# Mutating a helical minibinder against a DUF4142 protein

The target is a DUF4142 domain-containing protein from Erythrobacter: MRHRYFKVLIAASAATFLSACAGSSDKYPSLAIRDFERTQGQFTPLQAEEPAPIRAVATSQDLNDLVARAETSHGRFTRSQTNATALVRLAAGKSIESDDRQRALVALADLTAMRSDTAIALADLDLLTAEAATTFAPKEDIELARSKVETIITAQNRALDVLWQRLSQ

The starting design is a 78-residue minibinder: MWRWRQRRRLRRMFRELMRLIEAVAGHGERARRLARAVRRLYEEAMYTDDPYRQRMLEEKIEEAIAALRRRRRRQRRR

Folding the sequences together gives this model.
Amino acid sequence: MRHRYFKVLIAASAATFLSACAGSSDKYPSLAIRDFERTQGQFTPLQAEEPAPIRAVATSQDLNDLVARAETSHGRFTRSQTNATALVRLAAGKSIESDDRQRALVALADLTAMRSDTAIALADLDLLTAEAATTFAPKEDIELARSKVETIITAQNRALDVLWQRLSQ
Amino acid sequence: MWRWRQRRRLRRMFRELMRLIEAVAGHGERARRLARAVRRLYEEAMYTDDPYRQRMLEEKIEEAIAALRRRRRRQRRR
Repeated sequence: MRHRYFKVLIAASAATFLSACAGSSDKYPSLAIRDFERTQGQFTPLQAEEPAPIRAVATSQDLNDLVARAETSHGRFTRSQTNATALVRLAAGKSIESDDRQRALVALADLTAMRSDTAIALADLDLLTAEAATTFAPKEDIELARSKVETIITAQNRALDVLWQRLSQ
Repeated sequence: MWRWRQRRRLRRMFRELMRLIEAVAGHGERARRLARAVRRLYEEAMYTDDPYRQRMLEEKIEEAIAALRRRRRRQRRR
């Protein structure tokens, strides 16, 4: 099924099809009046005889779940940050081969992994943004959810930068 | 006229967006739905006679490119 669609699209669309659409879009200027409620002064253009339904690409539940996933991962990050801060403080000024320095590096690697987990939600929201753009779906809720996760990632980045800077002292 | 330049630009944007989908959206059903939506959007932009509608469709393609480029950058940073 997918191979037949893919082959037909590539082979058929390349050469002869510009003529198919150019001549048939011109029916009547005022065709699209459906109900009196729709005559409030907003027109669907003639080439769009009836607008396709605009569907959200994700429910409010889906978006809330993505933000909650990021917030849960951030909860792990902030709890582990306390331990990482203490380990970095103990490791300050010690050689790279000391046990204290190695424990601090492991803790920072764990924080980095938790930031990566948080970023999965952001990557999913970017896919939803692309879907919404290409299907004319609403995107305001997606953009709000993305902004919330970006705020979290920015805070995690700052926390990691501080810890790395302290470790290098 | 100016339509030749618009069509070349639109085709270039479409190829970039399809390349991004392959690189960062995976190969599952969501990626296939996105690819189908992009193809429909591109075909509509190529066939419309309304320059206002064509520009709006190009803007949607640009928004999708921007979103997938953000995703690509995050995958590279890991």

The site is mostly helical. Along it the target presents small alanines (A123, A130, A133), a leucine (L127) and a threonine (T134), followed by the aromatic F136 in a loop. Charged target residues border this strip, including the acidic D124, D126 and E131 and the basic K139 and R146.

The binder covers the site with its second and third helices. Its L34, A37, V38 and L41 lie against the target from A130 to F136, its M56, L57 and K60 gather around F136, and its A64, A67, L68 and R71 run back toward A123. Binder residues R30, R33, E63 and R70 add salt bridges. Every structure and every effect on binding described here is predicted by computation rather than measured.

What happens when the first trial combines E43D and R70L? Predicted binding is essentially unchanged, and the starting design stays. Binder position 43, in the second helix, has no lasting target contact as aspartate. R70, in the third, pairs with target D126 but also sits near the positive R146, while leucine only grazes both. Losing an attraction and a repulsion together may roughly cancel out.

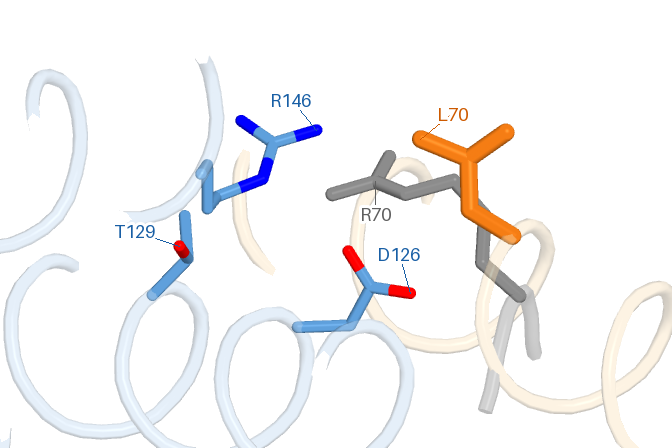
R70L beside target D126, T129 and R146, with the old side chain in gray, the new one in orange and target residues in blue. The close-ups each come from a single predicted structure, whose polar contacts are dashed; the text follows the consensus of the predictions, so the two can differ.

How does the binder take A37L with L68I? The pair brings a large predicted loss. Binder A37 normally rests on target T134, and L68 on L127 and A130, but the variant cannot be placed reliably on the target. A bigger side chain at 37 or a β-branched one at 68 could spoil a close fit.

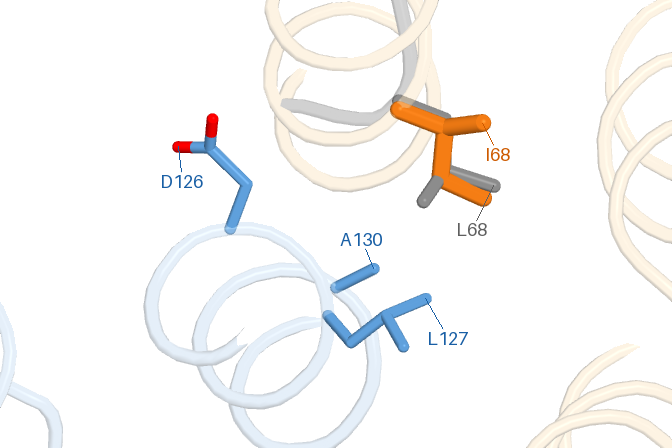
L68I with target D126, L127 and A130.

What about R39W together with K60I? This variant ranks far worse, and no dependable binding arrangement emerges. Binder R39 has no regular partner on the target, whereas K60 lies against target A133 and F136. That makes the loss of lysine's long, flexible chain the likelier cause, though the new tryptophan cannot be cleared.

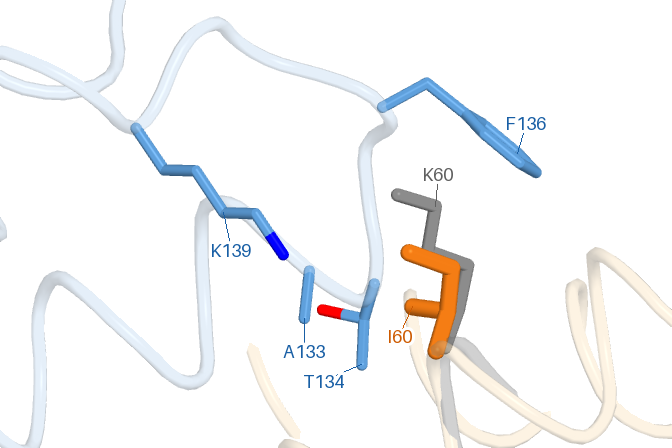
K60I with target A133, T134, F136 and K139.

Do M13A and R77H make a difference? They give a predicted gain, and both are carried forward in the best design so far. Binder position 13, in the first helix, stays out of the interface. Near the end of the third helix, histidine brushes target S116, where arginine holds no consistent contact. The binder also shifts on the target, but these contacts do little to explain the gain.

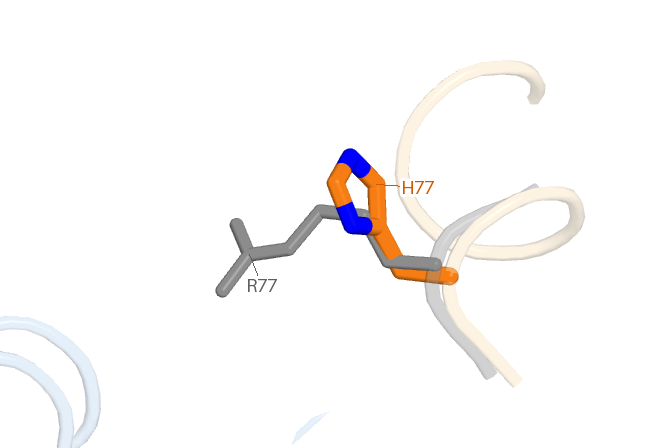
A close view of R77H on the binder.

What comes of pairing V38I with T48H? The combination is expected to hurt badly and is dropped. Binder V38 sits against target T134, while T48 is in a loop with no stable target contact. The variant's position is too uncertain to read new contacts from. Isoleucine's extra carbon might crowd the interface, or the histidine might disturb the loop.

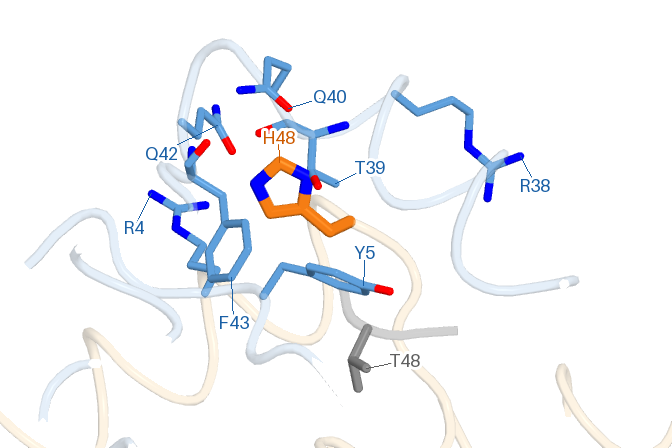
T48H with target residues including R4, Y5, Q40 and F43.

What does R71Y do alone? Predicted binding is reduced. In the best design so far, binder R71 lies along target A123 and L127, hydrogen bonds to the A123 backbone and forms a salt bridge with D124. Tyrosine keeps the nonpolar contacts but loses both polar ones, which suggests that they matter. As the binder moves, its R30 also stops packing against target E131, and its L68 leaves L127.

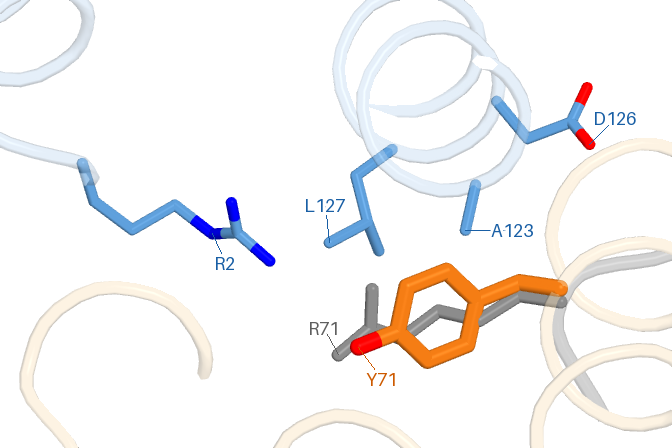
R71Y with target A123, D126 and L127.

And if K60R accompanies R71Y? This also ranks worse than the best design so far, so neither is kept. Arginine at binder position 60 retains lysine's contacts with target A133 and F136 and adds a hydrogen bond to the A133 backbone. Tyrosine again lacks R71's polar interactions and now rests only on target A123. The added bond apparently cannot make up for that.

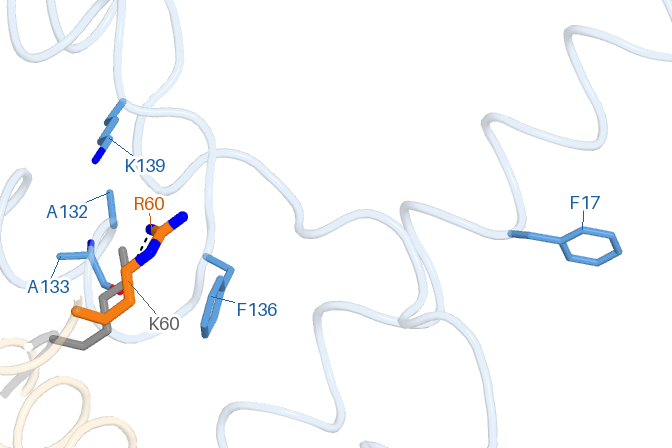
K60R with target A132, A133, F136 and K139.

Does Y47R matter? It is predicted to be harmless but brings no advantage, and it is left behind. Neither tyrosine nor arginine engages the target steadily from this spot in the binder's second helix, which may be why such a different side chain is tolerated.

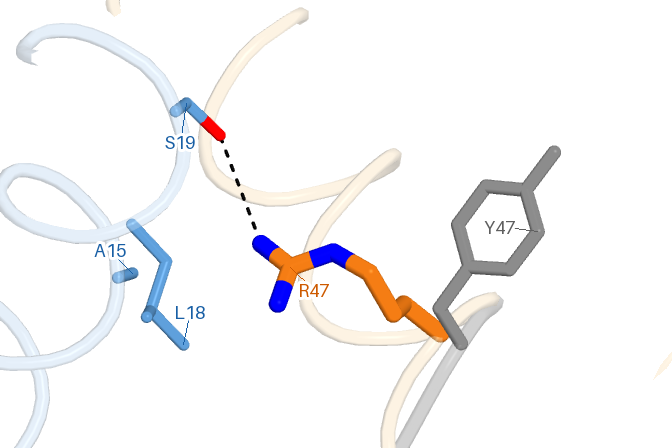
Y47R with target A15, L18 and S19.

How does Q75I fare? It ranks better and joins the best design so far. Glutamine at this position, late in the binder's third helix, makes no persistent target contact, while isoleucine lightly touches target A123. A nonpolar side chain may suit that alanine's methyl group. The touch is a thin explanation, though, as the binder also shifts and its R30 loses packing against target E131.

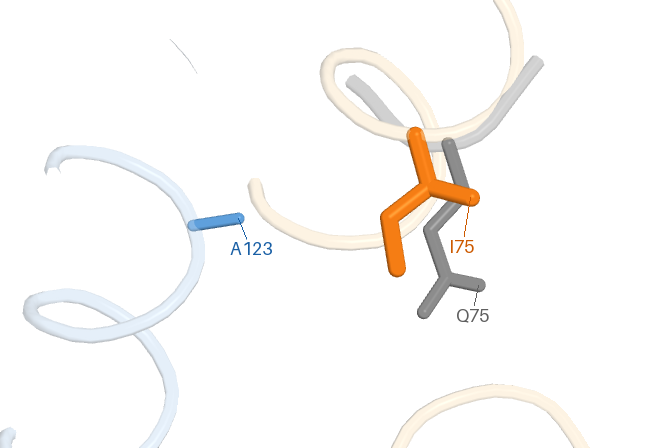
Q75I with target A123.

What follows from M18F and L41R? Predicted binding stays about level, and neither is adopted. Binder position 18 remains outside the interface. At 41, arginine lies against target T134 and F136 as leucine does, probably using the hydrocarbon part of its chain, and adds a hydrogen bond to the T134 backbone. Elsewhere, binder R33 gains packing against target E131 while R30 loses its salt bridge there, so the changes may balance.

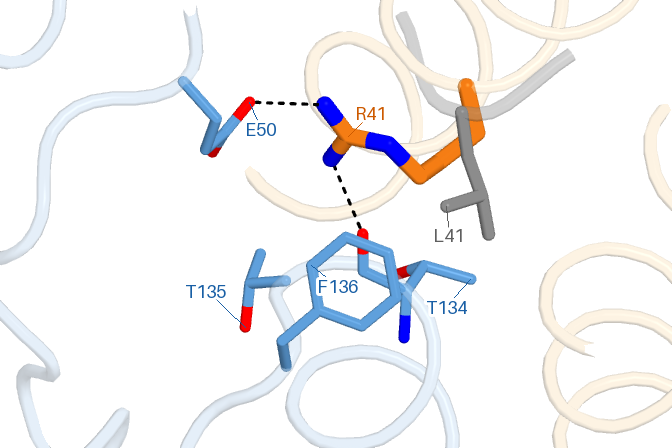
L41R with target T134, T135 and F136.

What about L41S at the same position? The result is a large predicted loss. Serine only skims target T134 and no longer reaches F136, and binder L34 and A37 come away from T134 as well. Read alongside the arginine variant, this suggests that position 41 needs enough side chain to cover this patch and keep the second helix seated.

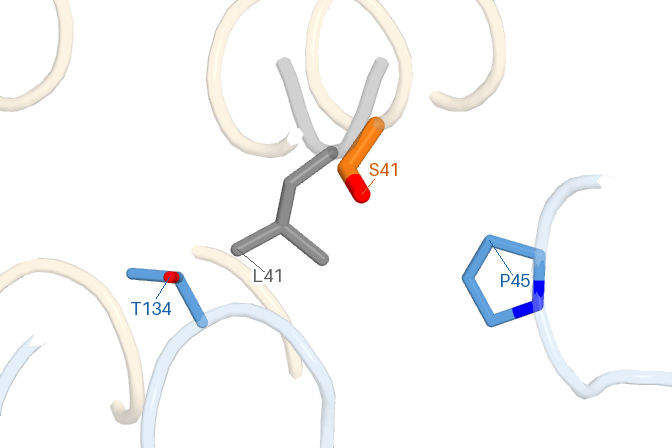
L41S with target P45 and T134.

Where do R53L and R71Q leave the design? It ranks far worse. Binder position 53 has no settled target contact in either form. Glutamine at 71 rests on target A123 and D126 but gives up the L127 contact, the backbone hydrogen bond and the D124 salt bridge. Binder R30 switches from target E131 to D124, while L34 and A37 lose hold of T134. R71Q is the likelier cause, although it is not tested alone.

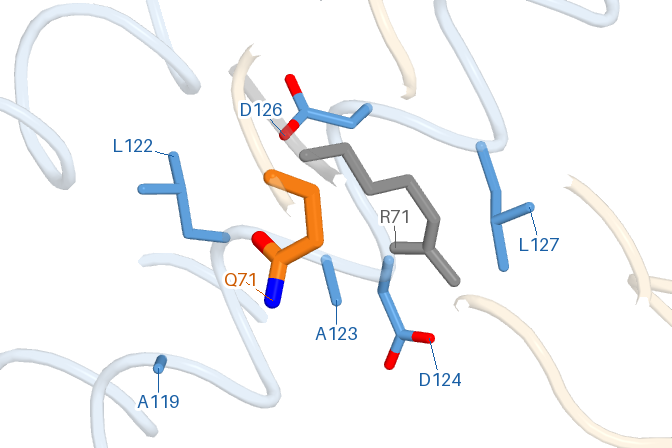
R71Q with target A123, D124, D126 and L127.

What is the effect of L41M with R71Y? Together they are predicted to be very harmful. Methionine still covers target T134 and F136, and tyrosine again packs without arginine's polar bonds. Binder L34 parts from target T134, and L68 from L127. The loss is larger than with R71Y alone, so methionine may be an imperfect substitute in this setting despite its similar contacts.

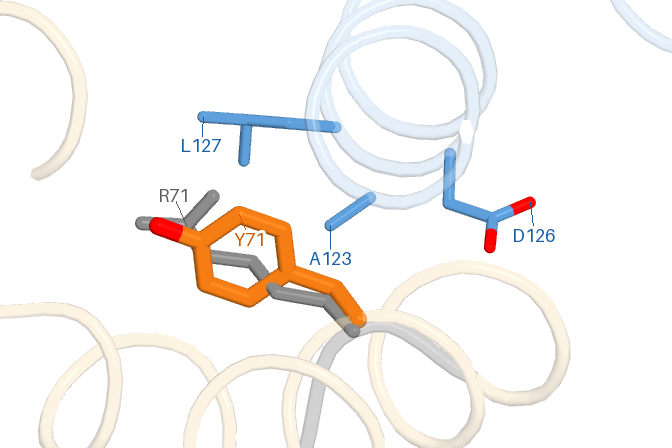
R71Y with target A123, D126 and L127.

How do two loop mutations, A25L and R78E, play out? Predicted binding is about the same, and they are not kept. Leucine turns binder A25's glancing contact with target L127 into real packing, while the binder's last residue trades faint contacts with target S116 and I120 for one with R115. Binder I75 settles onto target A123, but L68 leaves L127 and R33 loses its salt bridge to E131. The new contacts seem only to offset the lost ones.

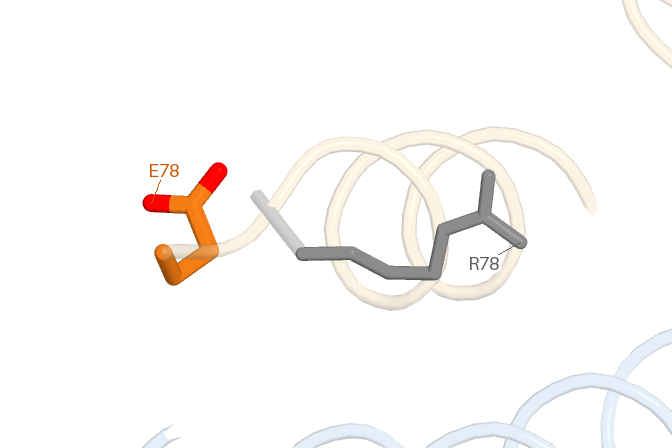
A close view of R78E on the binder.

What do L34K and R70A do together? Predicted binding is sharply reduced, with no trustworthy placement of the binder. Its L34 normally nestles against target A130, E131 and T134, and its R70 pairs with D126. Since replacing R70 is tolerated in the first trial, suspicion falls on lysine, whose charge would be costly to bury. Alanine at 70 could still contribute.

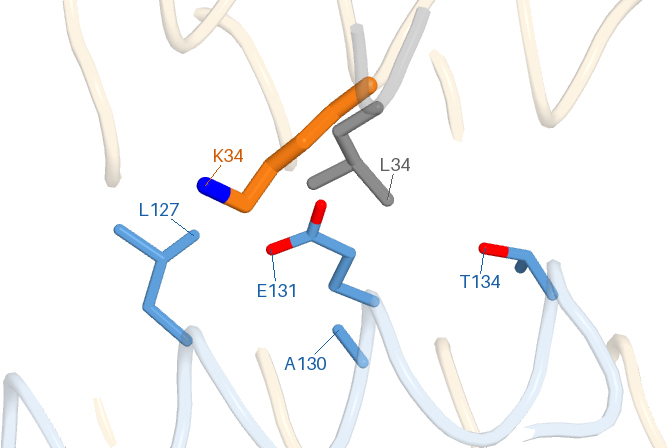
L34K with target L127, A130, E131 and T134.

What happens when K60R is paired with R78A? Predicted binding is improved, and both mutations are kept. Binder R60 again adds a hydrogen bond to the backbone of target A133 while lying against A133 and F136, still near the positive K139. Alanine at 78 touches target S116 and I120 as lightly as arginine does. The new bond, now with R71 intact, is a plausible reason for the gain, but neither mutation is tested alone.

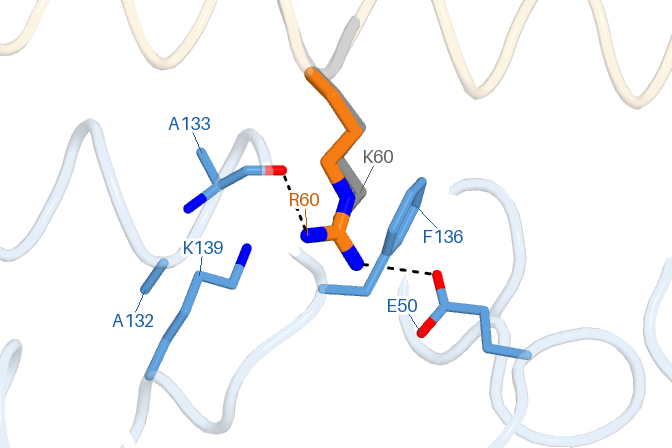
K60R with target A132, A133, F136 and K139.

The best design overall carries M13A, K60R, Q75I, R77H and R78A. It ranks far better than the start, and its interface is predicted with confidence.

Its sequence is: MWRWRQRRRLRRAFRELMRLIEAVAGHGERARRLARAVRRLYEEAMYTDDPYRQRMLEERIEEAIAALRRRRRRIRHA

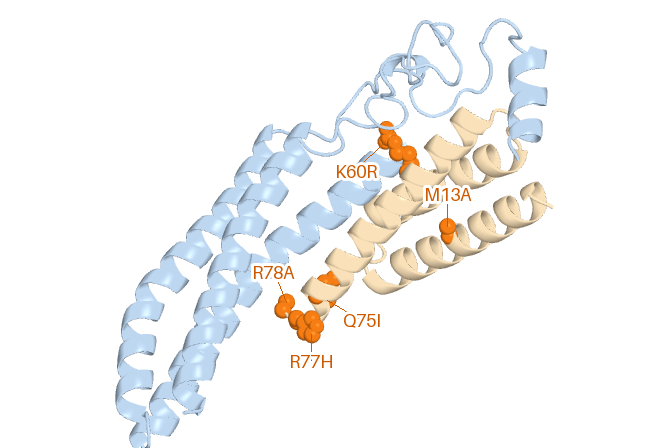
The whole final complex, with the target in pale blue, the binder in pale orange and side chains that differ from the start as orange spheres.

For this target, the predictions favor a close nonpolar fit along the strip from L127 to F136. Binder L34, A37, V38 and L41 surround target T134, binder A64, A67 and L68 cover A130, and binder M56 and L57 meet F136. Position 41 appears to need a side chain with the reach of leucine or arginine.

Around that core, the predictions favor long, charged side chains. The clearest case is binder R71, which combines packing with bonds to target D124 and the A123 backbone, and every variant that replaces it ranks worse. Arginine at 60 offers a similar backbone bond at target A133. Binder R30 and R33 pair with target E131, E63 with K139 and R74 with E150, though these positions are never mutated, and the bridge from R70 to D126 looks dispensable.

The predictions argue against shrinking binder L41 to serine or trading R71 for a neutral residue. Less certainly, since the evidence comes from paired mutations, they also discourage a charge at 34, extra bulk at 37 or 38, and isoleucine at 60 or 68.